The target is a bacterial aldehyde ferredoxin oxidoreductase C-terminal domain-containing protein: MKHELWTEGEKSQTFCLSGPRGDSARGLLGPGAKLAWTCEASSYFEAMTKYYEYMGWGEYKSGFPEQDKKTYKELGWE

The starting design is a 76-residue minibinder: SKYVNVDIKGMTLSKFIEILVDYIKEGKLTLEDAAEEYIDFLMKRLGMTKEEVYLVMGIDDKSIVKRIAGLLKAQQ

Computed backbone of the complex, before any changes:
């Protein structure tokens, strides 16, 4: 599933699913929000791994690997 | 919320983060507790469980702490 990284200057970042599942999250954005980056991922774990790499935060380490490694297909989301 | 008692109706995420940063600067809140307040804000504003917030949004306690610490550093 596609993910979006939105920014509002230096103050805020919002990384969320594209499409209807992310609509309410995008509703928290202010009028100055800009789309900064997108990525494709099959699971939350993969999405967070790509986000951490993009940010230069090193390796994403999950506290809940059995849950966040489930694919969006396994969740019935695609 | 345990530490931040403000009216969050209609509040943007960027505005709430500014409030968290102000509380930290005033010594009223730690970075770790601010991450908890941030997740709680999202749960209430979105009407989601914590797991739903994680799955819909790319957040975790560490990423929130990193972002808030970065904002504190940038304001110096």
């Amino acid at each position: 599933m596609k993910h979006e990284l939105w920014t509002e200057g230096e103050k805020s970042q919002t990384f969320c699913l594209s499409g209807p599942r992310g609509d309410s999250a995008r509703g928290l954005l202010g009028p100055g929000a800009k789309l900064a980056w997108t990525c494709e991922a099959s699971s939350y774990f993969e999405a967070m791994t790509k986000y951490y790499e993009y940010m230069g935060w090193g390796e994403y380490k999950s506290g809940f690997p059995e849950q966040d490694k489930k694919t969006y297909k396994e969740l019935g989301w695609e | 919320s345990k530490y931040v008692n403000v009216d969050i109706k209609g509040m943007t995420l960027s505005k709430f983060i500014e409030i968290l940063v102000d509380y930290i600067k005033e010594g009223k809140l730690t970075l770790e507790d601010a991450a908890e307040e941030y997740i709680d804000f999202l749960m209430k504003r979105l009407g989601m469980t914590k797991e739903e917030v994680y799955l819909v949004m790319g957040i975790d306690d560490k990423s929130i702490v990193k972002r808030i610490a970065g904002l504190l550093k940038a304001q110096q």

The site combines exposed strand backbone with hydrophobic patches. The binder's first two helices meet the target around Leu28. Its third helix and the following loop form backbone hydrogen bonds with target Phe15 and Leu17 and rest against target Tyr44 and Trp77, while its fourth helix lies along target Tyr52, Trp57 and Gln13.

Every structure and binding outcome here comes from computation, with no experiment behind it. Each design is made from, and compared with, the best one so far, called the reference.

The first edit, R45V, replaces an arginine in the binder's second helix that rests against target Leu28. The variant behaves in the prediction as a severely compromised binder. No reliable pose emerges, so there are no new contacts to inspect. Arginine's long hydrocarbon stem may cover the leucine in a way that valine, short and less comfortable in a helix, cannot.

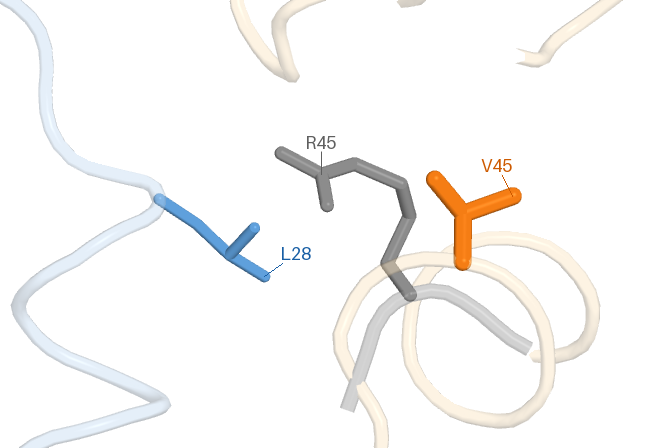
R45V is overlaid on the reference pose, with the old side chain in gray, the new one in orange and target Leu28 in blue. Each close-up shows one of several predicted models, with close polar atoms joined by dashes; the text goes by what most predictions agree on, which may be fewer bonds.

T12I changes a binder loop threonine that only grazes target Leu28, Leu29 and Gly30. The modelled interface after this edit is plausibly far less stable, and the binder cannot be placed with confidence. Such light contacts do not explain the loss, though the threonine hydroxyl may help organize the start of the first helix.

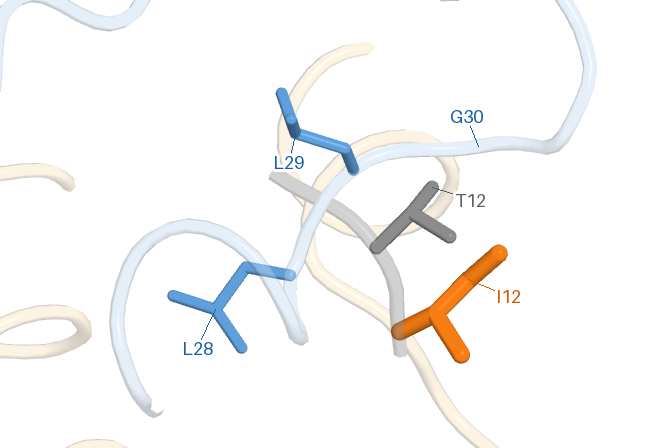
T12I is overlaid on the reference pose near target Leu28, Leu29 and Gly30.

In the binder's fourth helix, R67P replaces an arginine that lies against target Gln13 and Trp57 and hydrogen bonds to the Gln13 backbone. According to the structural model, the edit decreases binding. Proline keeps the Trp57 contact but loses Gln13, and binder Tyr54 comes away from target Tyr44. Proline has little reach and no backbone amide hydrogen, so it probably both uncovers some surface and strains the helix.

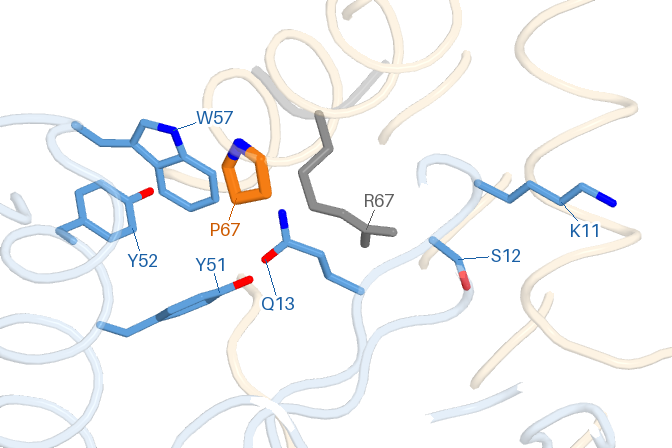
R67P is shown with target residues including Gln13, Tyr51 and Trp57.

L55K swaps out a leucine in the binder's third helix that sits against target Tyr44 and Trp77. The prediction is that it probably impairs binding severely. The model finds no dependable arrangement for the pair. A likely reason is the cost of taking lysine's charged tip out of water and into an aromatic patch.

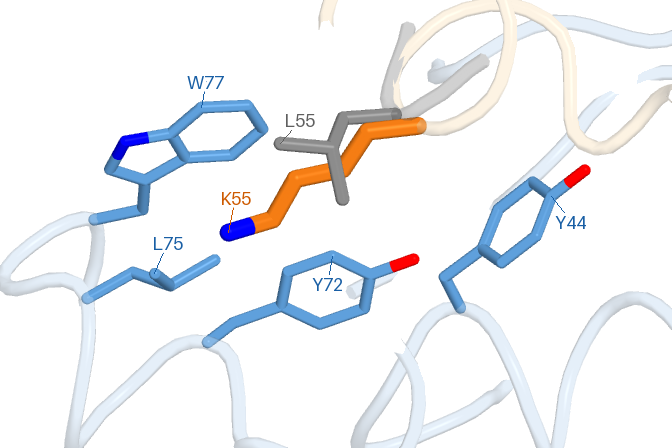
L55K is overlaid on the reference pose among target Tyr44, Tyr72, Leu75 and Trp77.

A turn earlier in that helix, E51R replaces a glutamate that just brushes target Gln67. According to the prediction, the edit makes the binder better at holding the target. The arginine lies along Gln67 and forms a salt bridge with target Asp68. Elsewhere, binder Arg67 trades its packing against target Gln13 for packing and a hydrogen bond with target Tyr51, and binder Gly58 loses its backbone bond to target Phe15. The gain plausibly comes from replacing an acid near Asp68 with a group whose reach and shape let it pair there. E51R is carried into the new reference.

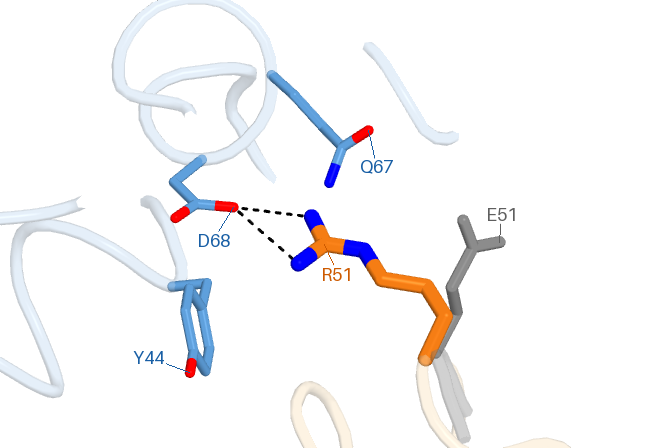
E51R is shown with target Tyr44, Gln67 and Asp68.

M11V alters a binder loop methionine that has only a glancing contact with target Leu28. The computed result is much weaker binding, with no trustworthy pose. The interface contacts offer little explanation, although methionine might support the binder's own fold here.

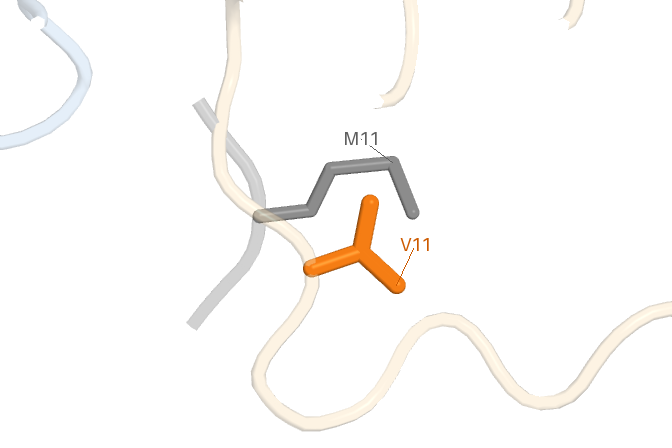
M11V is overlaid on the reference pose, with no target residue close enough to draw.

L13I rearranges a side chain in the binder's first helix, where leucine makes a backbone-to-backbone hydrogen bond with target Leu28. The variant is predicted to behave as an improved binder. Isoleucine keeps that bond and adds packing against target Thr14 and Leu28, suggesting that a side chain branched close to the backbone fits this spot better. Farther off, binder Leu55, Val56 and Lys66 gain contacts with target Leu75, Trp77 and Tyr52, respectively. Binder Asp60 loosens from target Met48 and Tyr52, and binder Arg67 loses its hydrogen bond to target Tyr51. The reference now carries E51R and L13I.

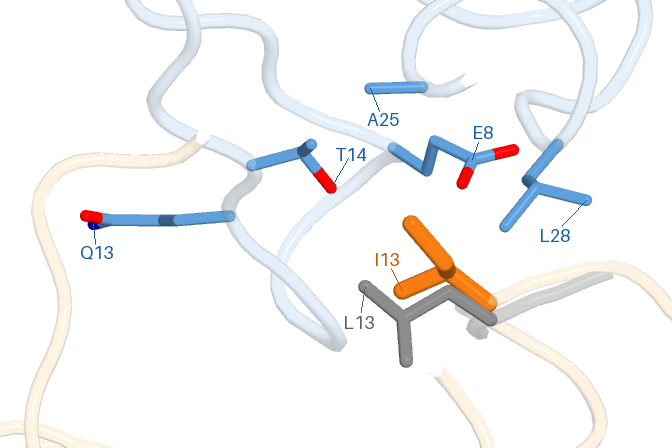
L13I is shown with target residues including Thr14, Ala25 and Leu28.

R51P replaces the binder arginine that lies along target Gln67 and pairs with target Asp68. In the model, the resulting interface is plausibly less stable. Proline makes no lasting contact with the target, and binder Val56 leaves target Trp77, although binder Asp60 and Ser63 gain hydrogen bonds to target Tyr52. Both the missing salt bridge and a disturbed third helix could contribute.

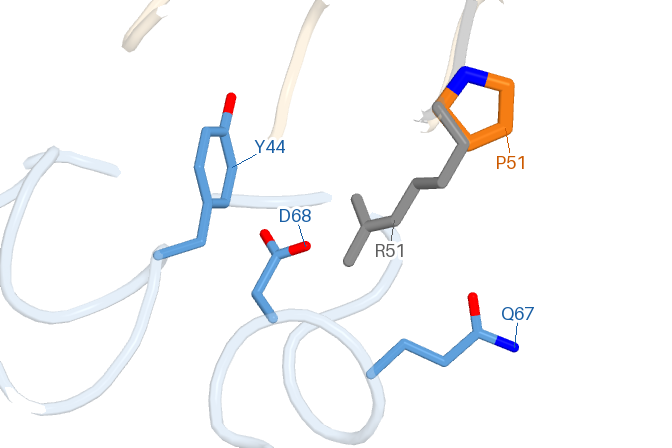
R51P is shown with target Tyr44, Gln67 and Asp68.

L71I changes a leucine in the binder's fourth helix that leans on target Lys11. According to the structural model, binding is essentially unaffected, so the reference keeps leucine. Isoleucine makes the same contact, and the lysine's flexible stem seems to accept either hydrophobic shape.

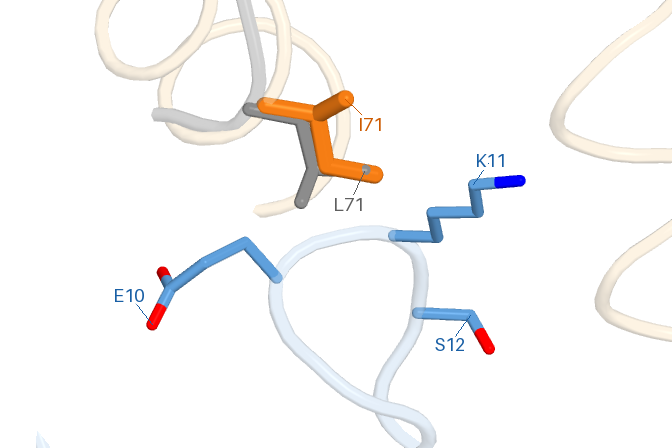
L71I is shown with target Glu10, Lys11 and Ser12.

L55Y puts an aromatic ring in place of the binder leucine that now touches target Tyr44, Leu75 and Trp77. It probably makes no real difference to predicted binding, and it is not carried forward. Tyrosine retains those partners, adds packing and a hydrogen bond with target Asp68, and bonds to the backbone of target Gln67. The patch apparently has room for a ring, but new hydrogen bonds may only repay the cost of separating polar groups from water.

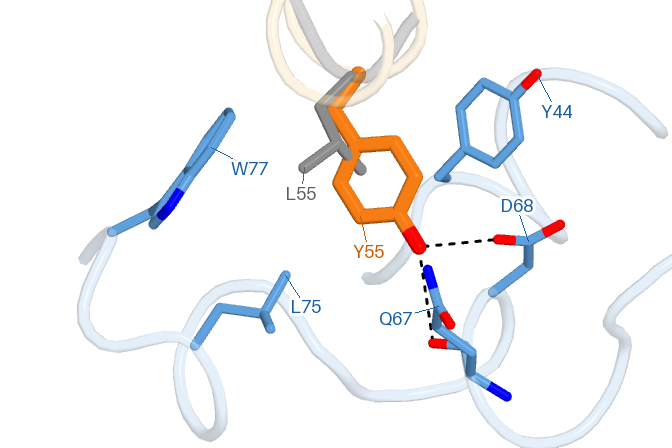
L55Y is shown with target Tyr44, Gln67, Asp68, Leu75 and Trp77.

K66N shortens a residue in the binder's fourth helix, where lysine stretches across target Tyr52 and Trp57. The prediction makes this binder no better or worse at holding the target, and the reference stands. Asparagine touches only Trp57, and binder Leu55 loses target Leu75. However, binder Lys62 now meets target Tyr52, and binder Asp60 regains target Met48 and Tyr52, so the changes may cancel out.

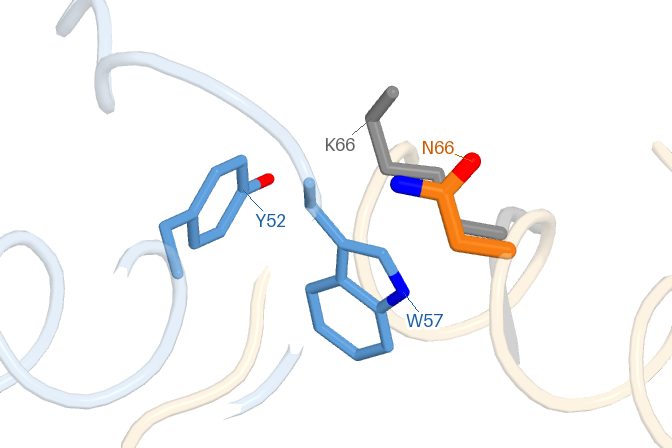
K66N is shown with target Tyr52 and Trp57.

Nearby, S63H replaces a small binder serine that sits against target Tyr52. The computation gives weaker binding. Histidine touches target Tyr51, Tyr52 and Trp57 and hydrogen bonds to Tyr51, while binder Lys66 loses its contact with Tyr52. The ring may crowd a closely fitting surface, which would explain why its extra contacts bring no benefit.

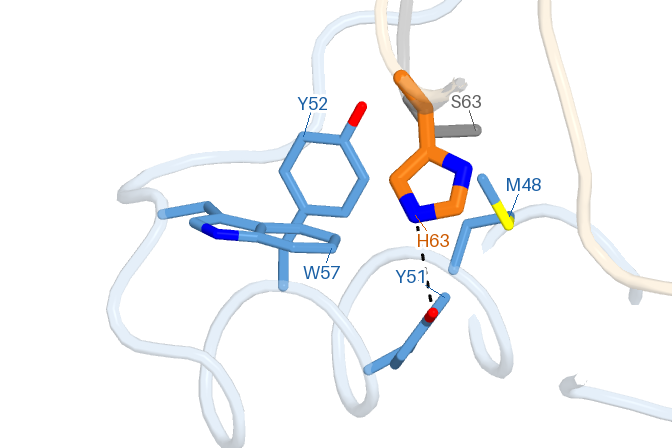
S63H is shown with target Met48, Tyr51, Tyr52 and Trp57.

D60M edits the loop between the binder's third and fourth helices, where aspartate lightly touches target Tyr44, Met48, Tyr52 and Tyr60. In the model, this variant behaves as a badly compromised binder. Methionine settles against Tyr44 and Tyr60, but binder Tyr54, Leu55 and Val56 lose their respective contacts with target Tyr44, Leu75 and Trp77. Aspartate may maintain a loop shape that keeps the third helix seated.

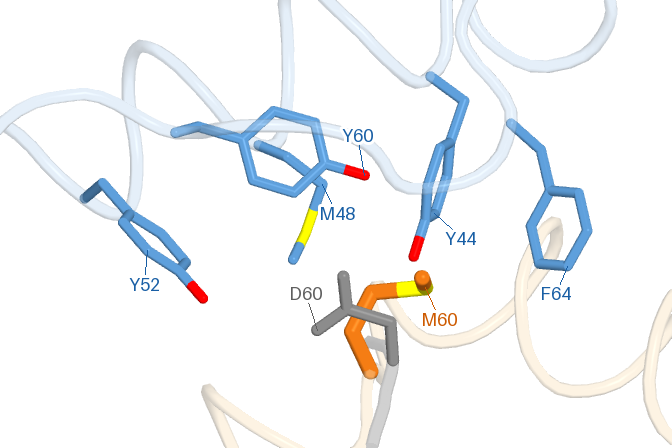
D60M is shown with target residues including Tyr44, Met48, Tyr52 and Tyr60.

V56S replaces a valine in the binder's third helix that touches target Trp77 and shares a backbone hydrogen bond with target Leu17. The predicted interface is plausibly much less stable, and no convincing pose is found. Serine could in principle make the same backbone bond, so the likelier problem is losing the hydrophobic bulk that meets Trp77 and may shelter that bond from water.

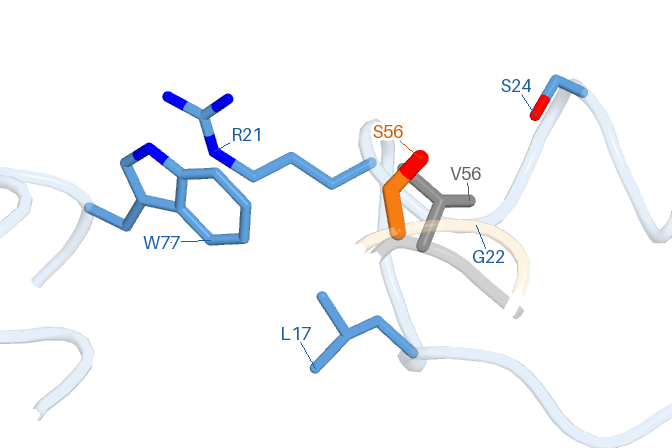
V56S is overlaid on the reference pose near target residues including Leu17 and Trp77.

E18P removes a glutamate in the binder's first helix that forms a salt bridge with target Lys11. According to the structural model, the edit sharply decreases binding. Proline finds no consistent partner, and the binder shifts position. Binder Ile13 leaves target Thr14 and Leu28, giving up its backbone bond, and moves to target Asp23 and Ser24, while binder Ile17 meets target Gly27. Helix distortion probably compounds the loss of the salt bridge.

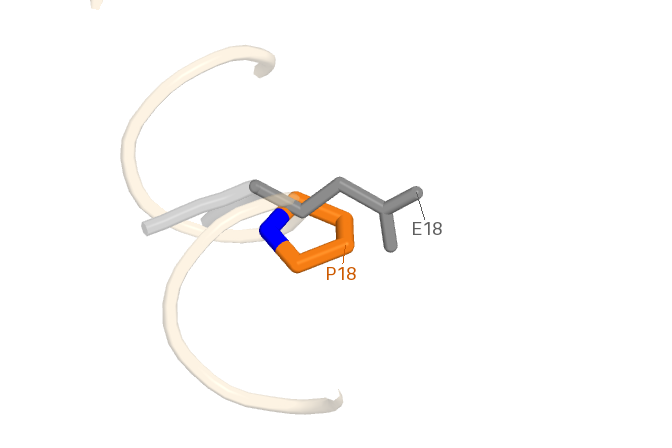
E18P is shown with the old binder overlaid on the new pose and no target residue close enough to draw.

R51K exchanges one positive side chain for another where the binder's arginine meets target Gln67 and Asp68. Judging by the prediction, it probably impairs binding greatly. The complex cannot be modelled with confidence, so the cause is uncertain. Charge alone appears insufficient, and arginine's longer reach and flat, hydrogen-bonding tip may be what matter.

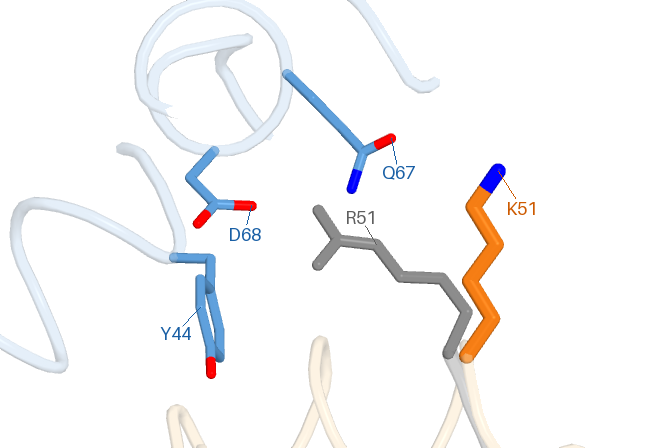
R51K is overlaid on the reference pose near target Tyr44, Gln67 and Asp68.

R67M replaces the binder arginine that, in the current reference, rests on target Gln13 and Trp57 and bonds to the Gln13 backbone. According to the prediction, the edit makes the binder better at holding the target. Methionine keeps both packing contacts without the hydrogen bond. Binder Leu71 also gains target Glu10 and Ser12, and binder Asp60 regains target Met48. Taken with the proline result, this suggests that the position needs a long, helix-friendly side chain and can do without the charge. R67M joins the reference.

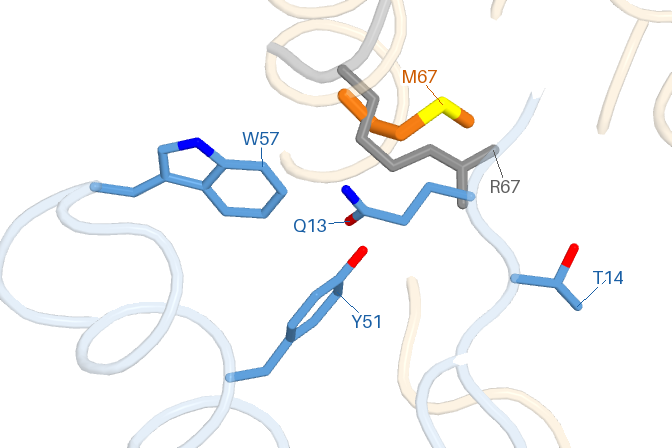
R67M is shown with target Gln13, Thr14, Tyr51 and Trp57.

I13V trims the binder isoleucine that touches target Thr14 and Leu28 and bonds to the Leu28 backbone. Computed binding is about the same, so isoleucine stays. Valine keeps both interactions with Leu28 but loses Thr14. The earlier gain over leucine therefore probably owes more to the branching that valine and isoleucine share, and to their fit against Leu28, than to reaching Thr14.

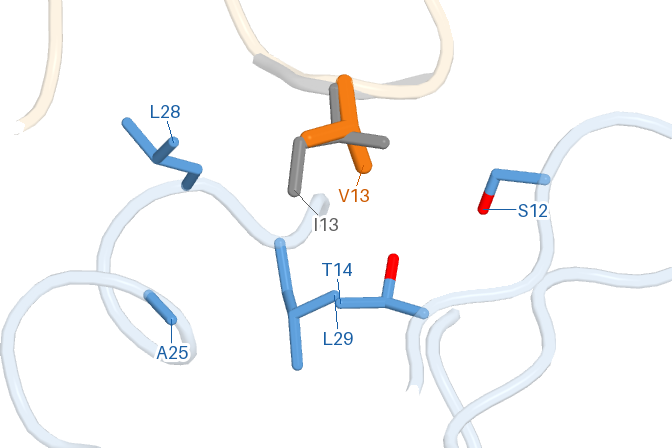
I13V is shown with target residues including Thr14, Ala25 and Leu28.

The best design overall combines E51R, L13I and R67M. It is predicted to bind far better than the start, with a confidently modelled interface, and its sequence is: SKYVNVDIKGMTISKFIEILVDYIKEGKLTLEDAAEEYIDFLMKRLGMTKREVYLVMGIDDKSIVKMIAGLLKAQQ

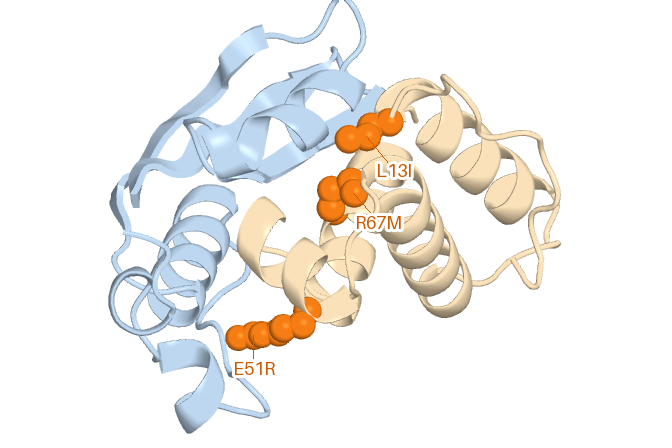
The whole final complex shows the target in pale blue and the binder in pale orange, with the side chains changed by L13I, E51R and R67M as orange spheres.

For this target, the predictions favor well-fitted hydrophobic side chains alongside backbone hydrogen bonds to target Leu17 and Leu28. On the binder, that means isoleucine or valine at position 13 against target Leu28, leucine or tyrosine at 55 against target Tyr44, Leu75 and Trp77, valine at 56 beside that same tryptophan, and methionine at 67 across target Gln13 and Trp57. At binder position 51, they specifically favor arginine, paired with target Asp68. Binder positions 66 and 71 tolerate the alternatives tried.

The predictions also favor keeping binder Arg45 against target Leu28 and Glu18 in the first helix, leaving binder Ser63 small, and preserving the binder's loop residues Met11, Thr12 and Asp60, however light their contacts look. They argue against proline in the interface helices, lysine at binder position 51 or 55, and a small polar residue at 56. Extra contacts at one position are not enough to expect tighter binding, especially when neighboring residues lose theirs.